# Mutating a nanobody against an ABM domain-containing protein

The target was an ABM domain-containing protein from Pseudomonadota.

Target sequence: MIAVLFELEPLPGKADAYFETAAALRPLLDGVDGFLSIERFESLTTPGKYLSLSFWRNEAAVQAWRNLPPHRSAQARGRNDLFRDYRLCVAEVVRDYGLTHRTSAPDDSRETHG

Starting nanobody, numbered sequentially along the chain: QVQLVESGGGLVQAGGSLRLSCAASGRLEDDTLLGWFRQAPGKEREFVAAIWWAGDITYYADSVKGRFTISRDNAKNTVYLQMNSLKPEDTAVYYCAAINFYGDYPFRGLEAYWGQGTQVTVSS

Here is the predicted structure of the unmutated complex.
């Protein structure tokens, strides 16, 4: 399972339009084979900084979503003036568990909690 | 810059059909996504259908699958929404959008150009 961590700091006045567009496209994402979930968070320590956290079955699913446009222009699309900064991290999930979902919990945690 | 003008809205009885048109002024890139969205009074704008400008891959909301068809005519710089078997719940303002993706990753940058909308009213 792959986690994609997209940190973004939209420029002043750009955040609402960006998130409205992203929300409007959500049904396309829901239709992608291997997409599992997405949630967005706002930073408590850095106003105007956001995290988009998504989970995917494997890296092939992430690449299929990345390459969704059927043709990519060889010319650079103009500068993206939507963000002051961004960071993208793609990570392999080593363990995945929570209060009620215990299938990947550490063995000592399972034995303690039942 | 892209400007979009919707047309073809109106009043129709339940079970009827309408065809919406979205004429673009300005250049659309091959990797631009063209979509139809709708907004009923007091509700959020919702996705209806989308098509790539340079392809035949289409997307539909579950509520319209089998009833609505999106198509494009690149020579006329126009996108269409054929709406069949209309229901009262399809009543909304319908918006056309052109959505560009920037950078090496689709989540990185999004820019949308929206039309002003066309009213569709389906009477019972």
């Amino acid at each position: 399972m792959i986690a994609v961590l997209f940190e973004l700091e939209p420029l002043p006045g750009k955040a609402d339009a960006y998130f409205e567009t992203a929300a409007a496209l959500r049904p396309l994402l829901d239709g992608v084979d291997g997409f599992l979930s997405i949630e967005r968070f706002e930073s408590l320590t850095t106003p105007g900084k956001y995290l988009s956290l998504s989970f995917w079955r494997n890296e092939a699913a992430v690449q299929a979503w990345r390459n969704l446009p059927p043709h990519r222009s060889a010319q650079a699309r103009g500068r993206n003036d939507l963000f002051r900064d961004y960071r993208l991290c793609v990570a392999e999930v080593v363990r995945d568990y929570g209060l009620t979902h215990r299938t990947s919990a550490p063995d000592d945690s399972r034995e303690t909690h039942g | 810059q892209v400007q979009l003008v919707e047309s073809g809205g109106g009043l129709v009885q339940a079970g009827g059909s309408l065809r919406l048109s979205c004429a673009a002024s300005g250049r659309l890139e091959d990797d631009t996504l063209l979509g139809w969205f709708r907004q009923a009074p007091g509700k959020e704008r919702e996705f209806v259908a989308a098509i790539w400008w340079a392809g035949d891959i289409t997307y539909y909301a579950d509520s319209v699958k089998g009833r609505f068809t999106i198509s494009r005519d690149n020579a006329k710089n126009t996108v269409y929404l054929q709406m069949n078997s209309l229901k009262p719940e399809d009543t909304a303002v319908y918006y056309c959008a052109a959505i560009n993706f920037y950078g090496d990753y689709p989540f990185r940058g999004l820019e949308a150009y929206w039309g002003q909308g066309t009213q569709v009213t389906v009477s019972s």

All structures and binding outcomes described here came from a predictive model, and none was measured.

## CDR1 and the middle of CDR3

The first trial made L33→V in CDR1 and ranked worse than the template, the best design so far, which at this point was the starting nanobody. The binder's L33 had only grazed target L25 and L28, yet with the shorter valine the model could not place the nanobody reliably. Such faint contacts did not explain the loss, though the leucine may have supported the neighbouring loops.

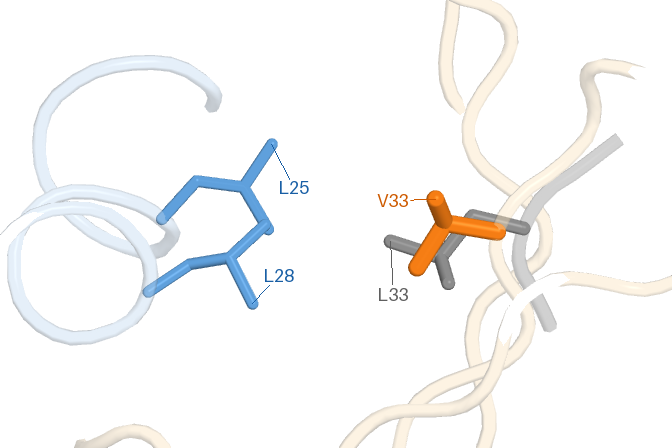
L33→V beside target L25 and L28, with the old side chain in gray, the new one in orange and target residues in blue. Each close-up shows one of several predicted models, with close polar atoms joined by dashes; the text follows the consensus of the predictions, so the two can differ.

Trial 2 made F107→I in CDR3, and predicted affinity hardly changed. The phenylalanine had rested against target L29, W56 and W65, with a backbone hydrogen bond to target Y18. Isoleucine gave these up and met target P69 instead. The loop rearranged, with binder D104 forming a salt bridge to target R66, and such new contacts may have offset the losses. The template kept F107.

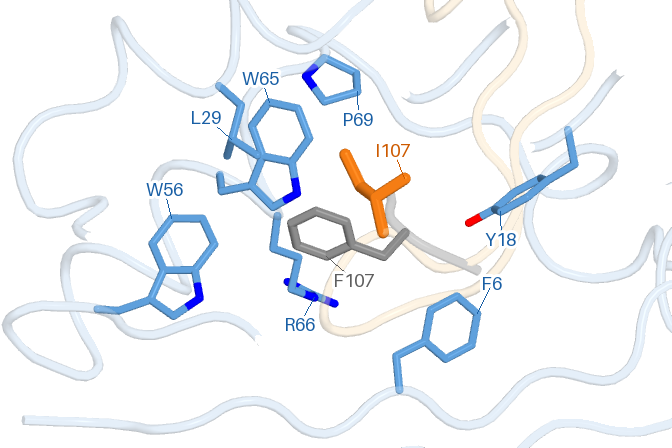
F107→I with target Y18, L29, W56, W65 and P69.

R108→G, the neighbouring mutation tested in trial 3, ranked about level with the template. Arginine had lain against target F6 and Y86 and hydrogen-bonded to the latter. Glycine lost those contacts but made a backbone hydrogen bond to target Y18, while binder W52 and F101 reached target W65. The arginine therefore seemed dispensable, although the mutation was not carried forward.

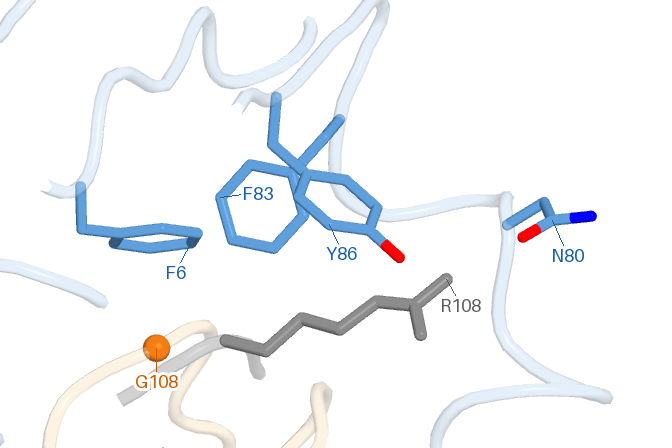
R108→G with target F6, N80, F83 and Y86.

Trial 4 combined L33→P + W52→E + Y102→V + G103→E and was far less likely to bind, by the model. No dependable complex emerged. In the template, W52 of CDR2 had covered target L68, P69 and P70, and Y102 of CDR3 had leaned on target R77 and N80, whereas G103 had no lasting partner. Losing both aromatic rings may have hurt, as may a rigid proline at 33, but the effects could not be separated.

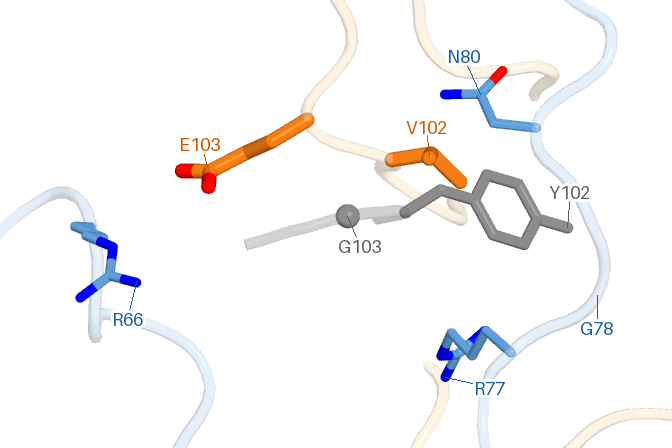
Y102→V + G103→E laid onto the template's pose, near target R66, R77, G78 and N80.

With F107→L in trial 5, predicted affinity stayed much the same, and the template stood. Leucine preserved the backbone hydrogen bond to target Y18 and the packing against target L29 and W65, losing W56. Together with the isoleucine result, this suggested that another sizeable hydrophobic side chain could stand in for the ring.

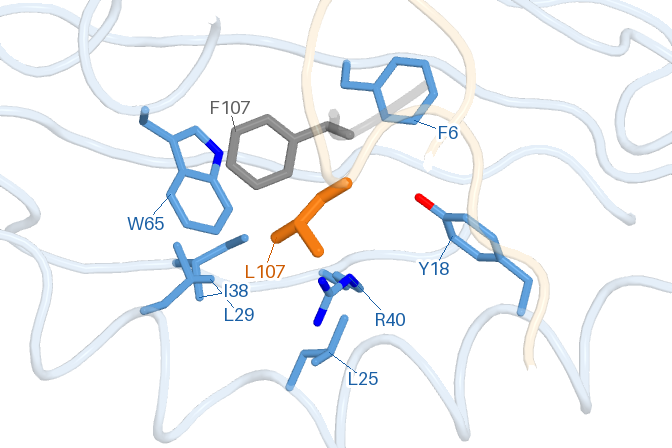
F107→L with target Y18, L25, L29 and W65.

## The helix around target T21 and the loop around target P69

Trial 6 introduced L110→K in CDR3, which was expected to reduce affinity sharply. The leucine had nestled against target Y18, T21, A22 and L25, a largely nonpolar face of one helix. With lysine, the model found no convincing way to dock the nanobody. A charged amine is costly to remove from water, and this patch probably offered nothing in return.

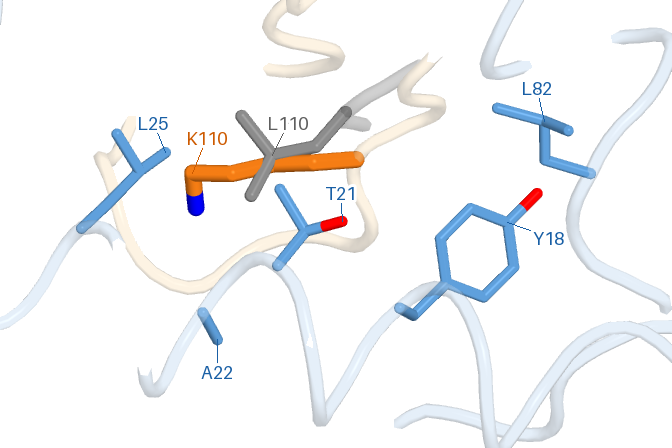
L110→K against target Y18, T21, A22, L25 and L82.

E29→D + D31→R + W52→Y + L110→Q, in trial 7, ranked far worse and left the binding geometry uncertain. In CDR1, E29 had touched target R77 and D31 had formed a salt bridge with it, so arginine at 31 would have turned attraction into repulsion. The smaller ring at 52 and the polar glutamine at 110 were also plausible liabilities. The result agreed with a need for hydrophobicity at 110 without isolating it.

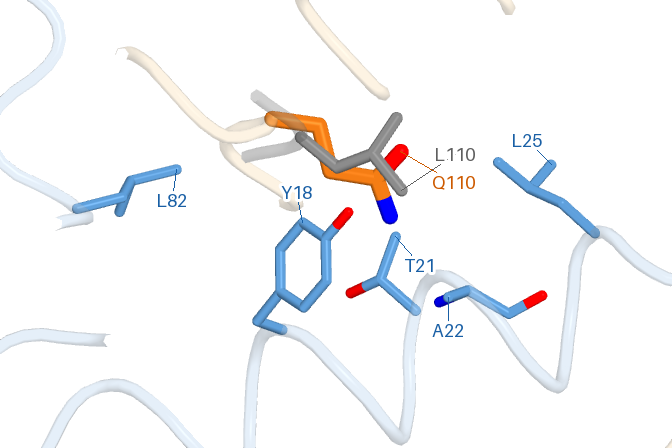
L110→Q laid onto the template's pose, with target Y18, T21, A22 and L25.

Trial 8 tested W52→L alone, and predicted affinity decreased. The broad tryptophan ring had spanned target L68, P69 and P70, while the leucine variant had no well-defined placement. Prolines stack well against aromatic faces, so greasiness alone was probably insufficient at this CDR2 position.

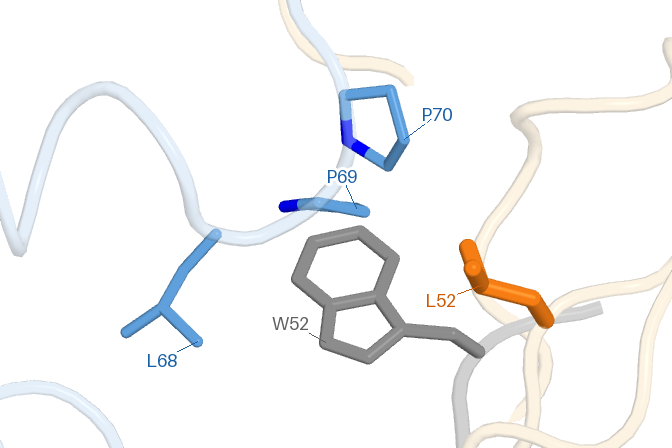
W52→L next to target L68, P69 and P70.

Trial 9 brought together D30→T + W52→D + P106→T + R108→V and was less likely to bind, by the model. Binder D30 had contacted target H71, P106 had met target R66, and R108 had reached target F6 and Y86. The variant's interface was too uncertain to read. Removing W52 was one possible cause, given the previous trial, as was loosening CDR3 by replacing its proline.

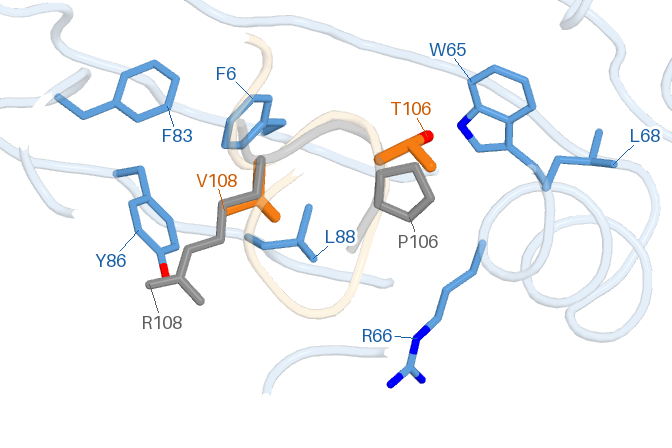
R108→V + P106→T with target F6, W65, R66, Y86 and L88.

A112→M, near the end of CDR3, ranked worse in trial 10. The small alanine had sat directly against target T21, and with methionine the model did not settle on an arrangement. There may have been too little room beside the helix for a long side chain.

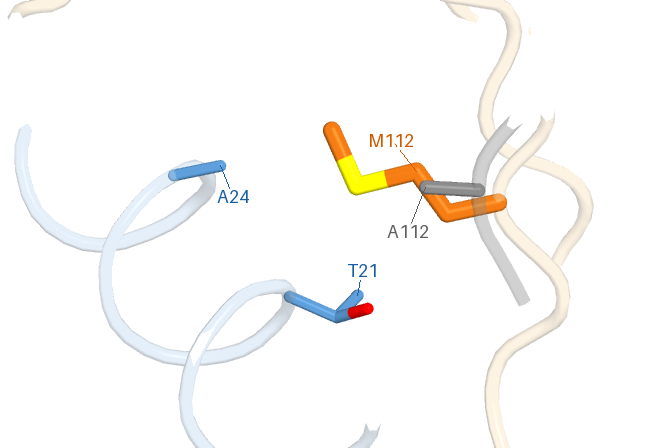
A112→M beside target T21 and A24.

## CDR3 along target R77 to L88

Trial 11 made D30→N + N100→V + Y102→S + F107→M, and predicted affinity fell. Binder residue 30 left target H71 and only brushed P70. Valine at 100 lost the asparagine's hydrogen bond to target R77, serine at 102 traded target R77 and N80 for R79, and methionine at 107 held on to W65 alone. Binder D104 gained a salt bridge to target R66, but this apparently did not make up for the thinner interface.

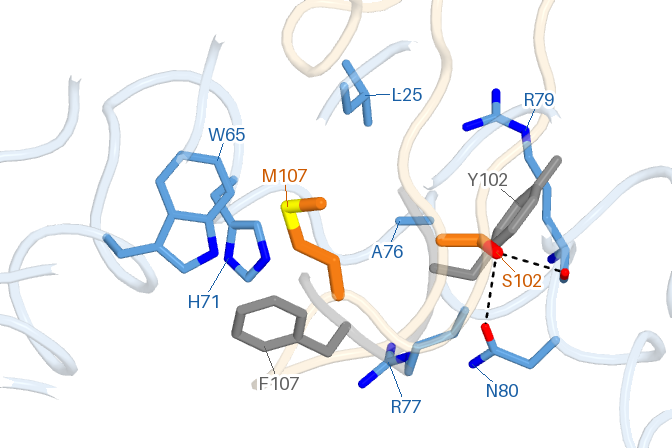
F107→M + Y102→S with target L25, W65, R77, R79 and N80.

G109→D, in trial 12, was expected to leave affinity roughly unchanged and was not retained. The glycine had made glancing contact with target Y18, N80, L82 and F83, and aspartate was similarly loose against target R79, L82 and F83. Binder D31 and A54 picked up contacts with the target's H71 to S73 stretch. Position 109 could evidently hold a side chain, but this one found no firm partner.

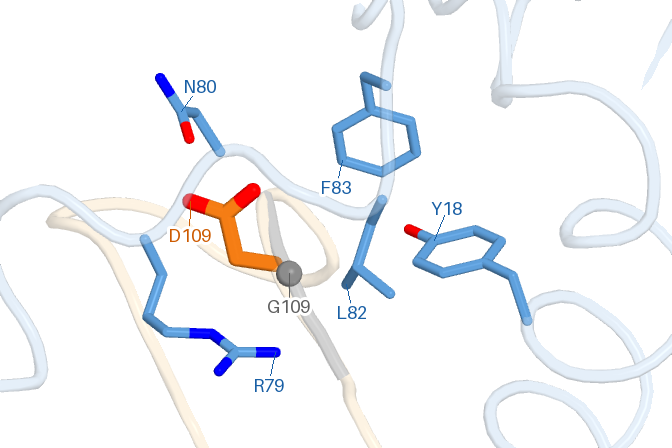
G109→D with target Y18, R79, N80, L82 and F83.

In trial 13, D30→R + F101→S + Y105→N + G109→Q ranked far below the template and gave no trustworthy complex. Binder F101 had covered target L25, and Y105 had lain across target V62, R66 and L88. Exchanging both rings for small polar groups probably stripped away useful buried surface, though the mutations at 30 and 109 could have contributed.

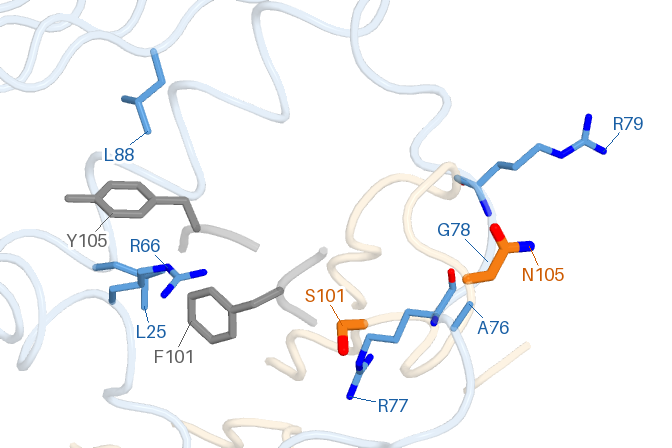
Y105→N + F101→S laid onto the template's pose, with target L25, R66, R77 and L88.

Predicted affinity dropped steeply with L33→I + P106→A + G109→N + A112→E in trial 14, and the nanobody's position was again unresolved. Two of these mutations echoed earlier trials, placing a β-branched residue at 33 and a larger side chain against target T21. Another removed the proline that had contacted target R66. The role of asparagine at 109 could not be judged in this company.

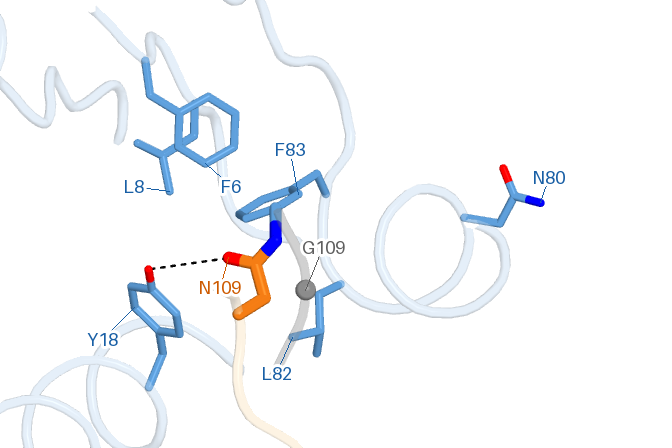
G109→N with target F6, Y18, N80, L82 and F83.

Trial 15 reversed a charge with R108→E and was expected to enhance affinity. Glutamate kept the contact with target F6 and exchanged Y86 for L88, all on the target's strands. Binder F37 gained target L25, W52 moved from target P70 toward W65, and Y105 and P106 left target R66. The glutamate made no salt bridge, so the benefit may have come from a better seating of the loops, or from removing a positive charge near an arginine-rich surface. This variant became the template.

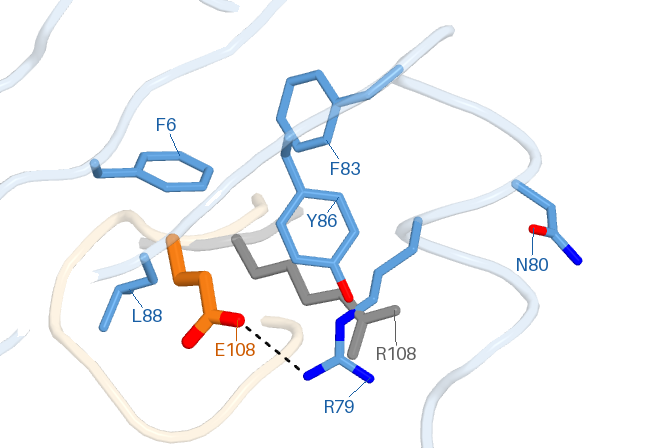
R108→E with target F6, R79, F83, Y86 and L88.

Trial 16 applied Y102→S + P106→S + F107→I + E108→L to the new template and ranked worse. The nanobody shifted on the target. Binder P106 had been resting on target W56 and W65, whereas serine only skimmed W65. Residue 107 left target Y18, L25, R26 and L29 for W65, residue 108 left target F6 and L88 for I38, and residue 102 remained marginal. Isoleucine at 107 had been tolerated in the starting design, so the loss may have reflected several adjacent changes acting together.

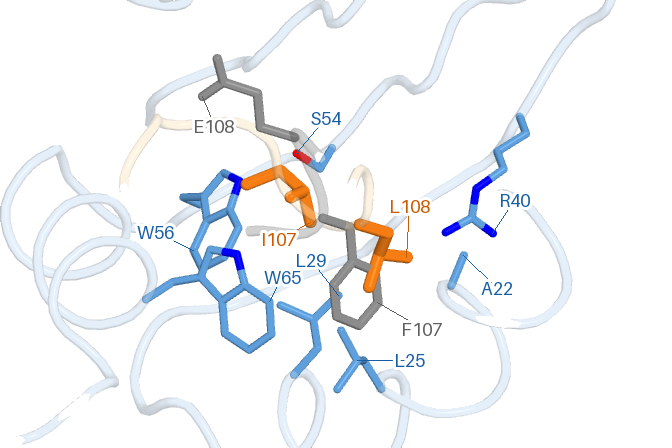
F107→I + E108→L with target A22, L25, L29, W56 and W65.

G109→N alone, in trial 17, made binding less likely, by the model. Where glycine had lightly touched target Y18, L82 and F83, asparagine pressed against target N80 without a hydrogen bond. Binder L110 also lost target A22. In this setting, the new side chain may have disturbed its important neighbour for little gain.

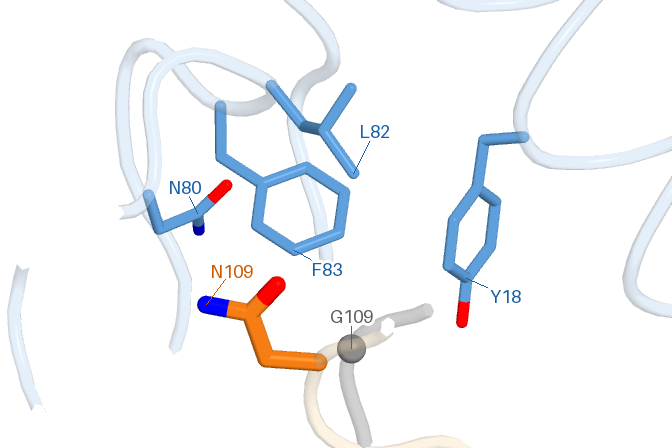
G109→N with target Y18, N80, L82 and F83.

Trial 18 combined N100→V + D104→P + G109→N + A112→G, and predicted affinity increased greatly. The nanobody shifted, and N109 now hydrogen-bonded to target N80 and lay against F83. Binder D31 formed salt bridges with target R66 and R77, and W52 hydrogen-bonded to the backbone of target W65, while binder F37 and F47 lost target L25 and P27, respectively.

The other new residues made only light contact: V100 with target R77, P104 with target V62, W65 and R66, and G112 with target T21. Proline may have stiffened the loop and glycine made room beside the helix, letting an asparagine that had ranked worse alone find its partner. No single mutation could be credited, and all four entered the template.

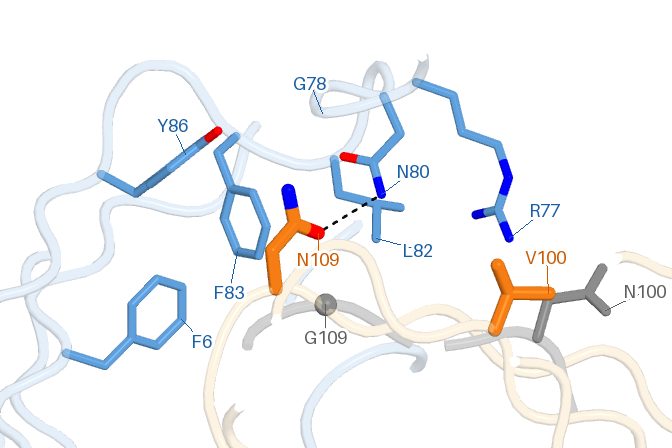
G109→N + N100→V with target F6, R77, G78, N80 and F83.

## CDR2 beside target W65

Trial 19 made Y59→F in CDR2 and ranked about the same, so the template kept its tyrosine. Both rings sat against target L28, V32 and W65, but phenylalanine lacked the hydroxyl that had hydrogen-bonded to the backbone of W65. The ring's packing apparently mattered more than that bond.

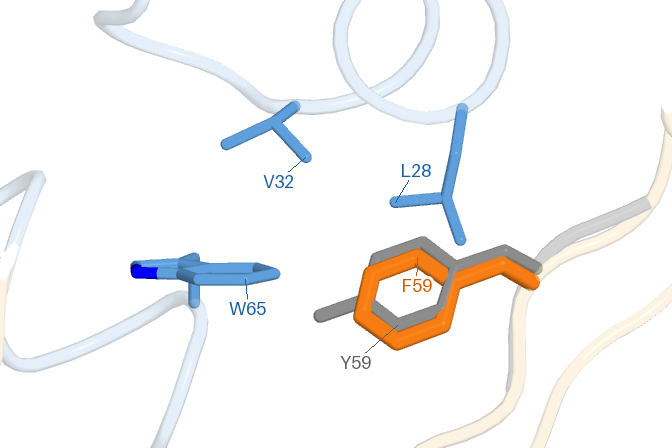
Y59→F with target L28, V32 and W65.

## The interface as a whole

The best design came from trial 18 and carried N100→V + D104→P + R108→E + G109→N + A112→G. It ranked far better than the starting nanobody, and the model was confident in its interface.

Final sequence: QVQLVESGGGLVQAGGSLRLSCAASGRLEDDTLLGWFRQAPGKEREFVAAIWWAGDITYYADSVKGRFTISRDNAKNTVYLQMNSLKPEDTAVYYCAAIVFYGPYPFENLEGYWGQGTQVTVSS

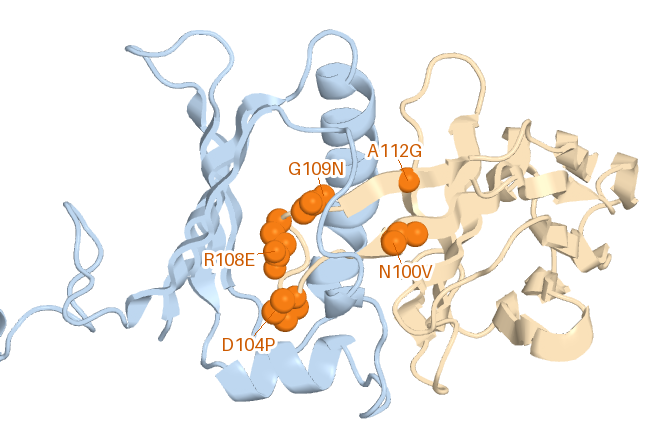
The whole final complex, with the target in pale blue, the binder in pale orange and side chains that differ from the start as orange spheres.

The predictions favored a hydrophobic interface carried mainly by CDR3. Binder I99, F101, F107 and L110 covered the helix running from target Y18 to L29, with leucine strongly preferred to lysine at 110 and other large nonpolar residues tolerated at 107 in the starting design. Binder W52, Y59, F101 and P106 surrounded target W65, with tryptophan favored at 52 and either tyrosine or phenylalanine accepted at 59. Binder Y105 reached target V62, L88 and V90, though it was never mutated alone.

Around this core, the predictions favored glutamate over arginine at binder position 108, and the best design had an acidic D31 pairing with target R66 and R77. Asparagine at 109 was favored only alongside V100, P104 and G112. The changes to avoid, by the model, were a charge at 110, bulk at 112, replacing L33 or W52, and stripping several aromatic rings at once.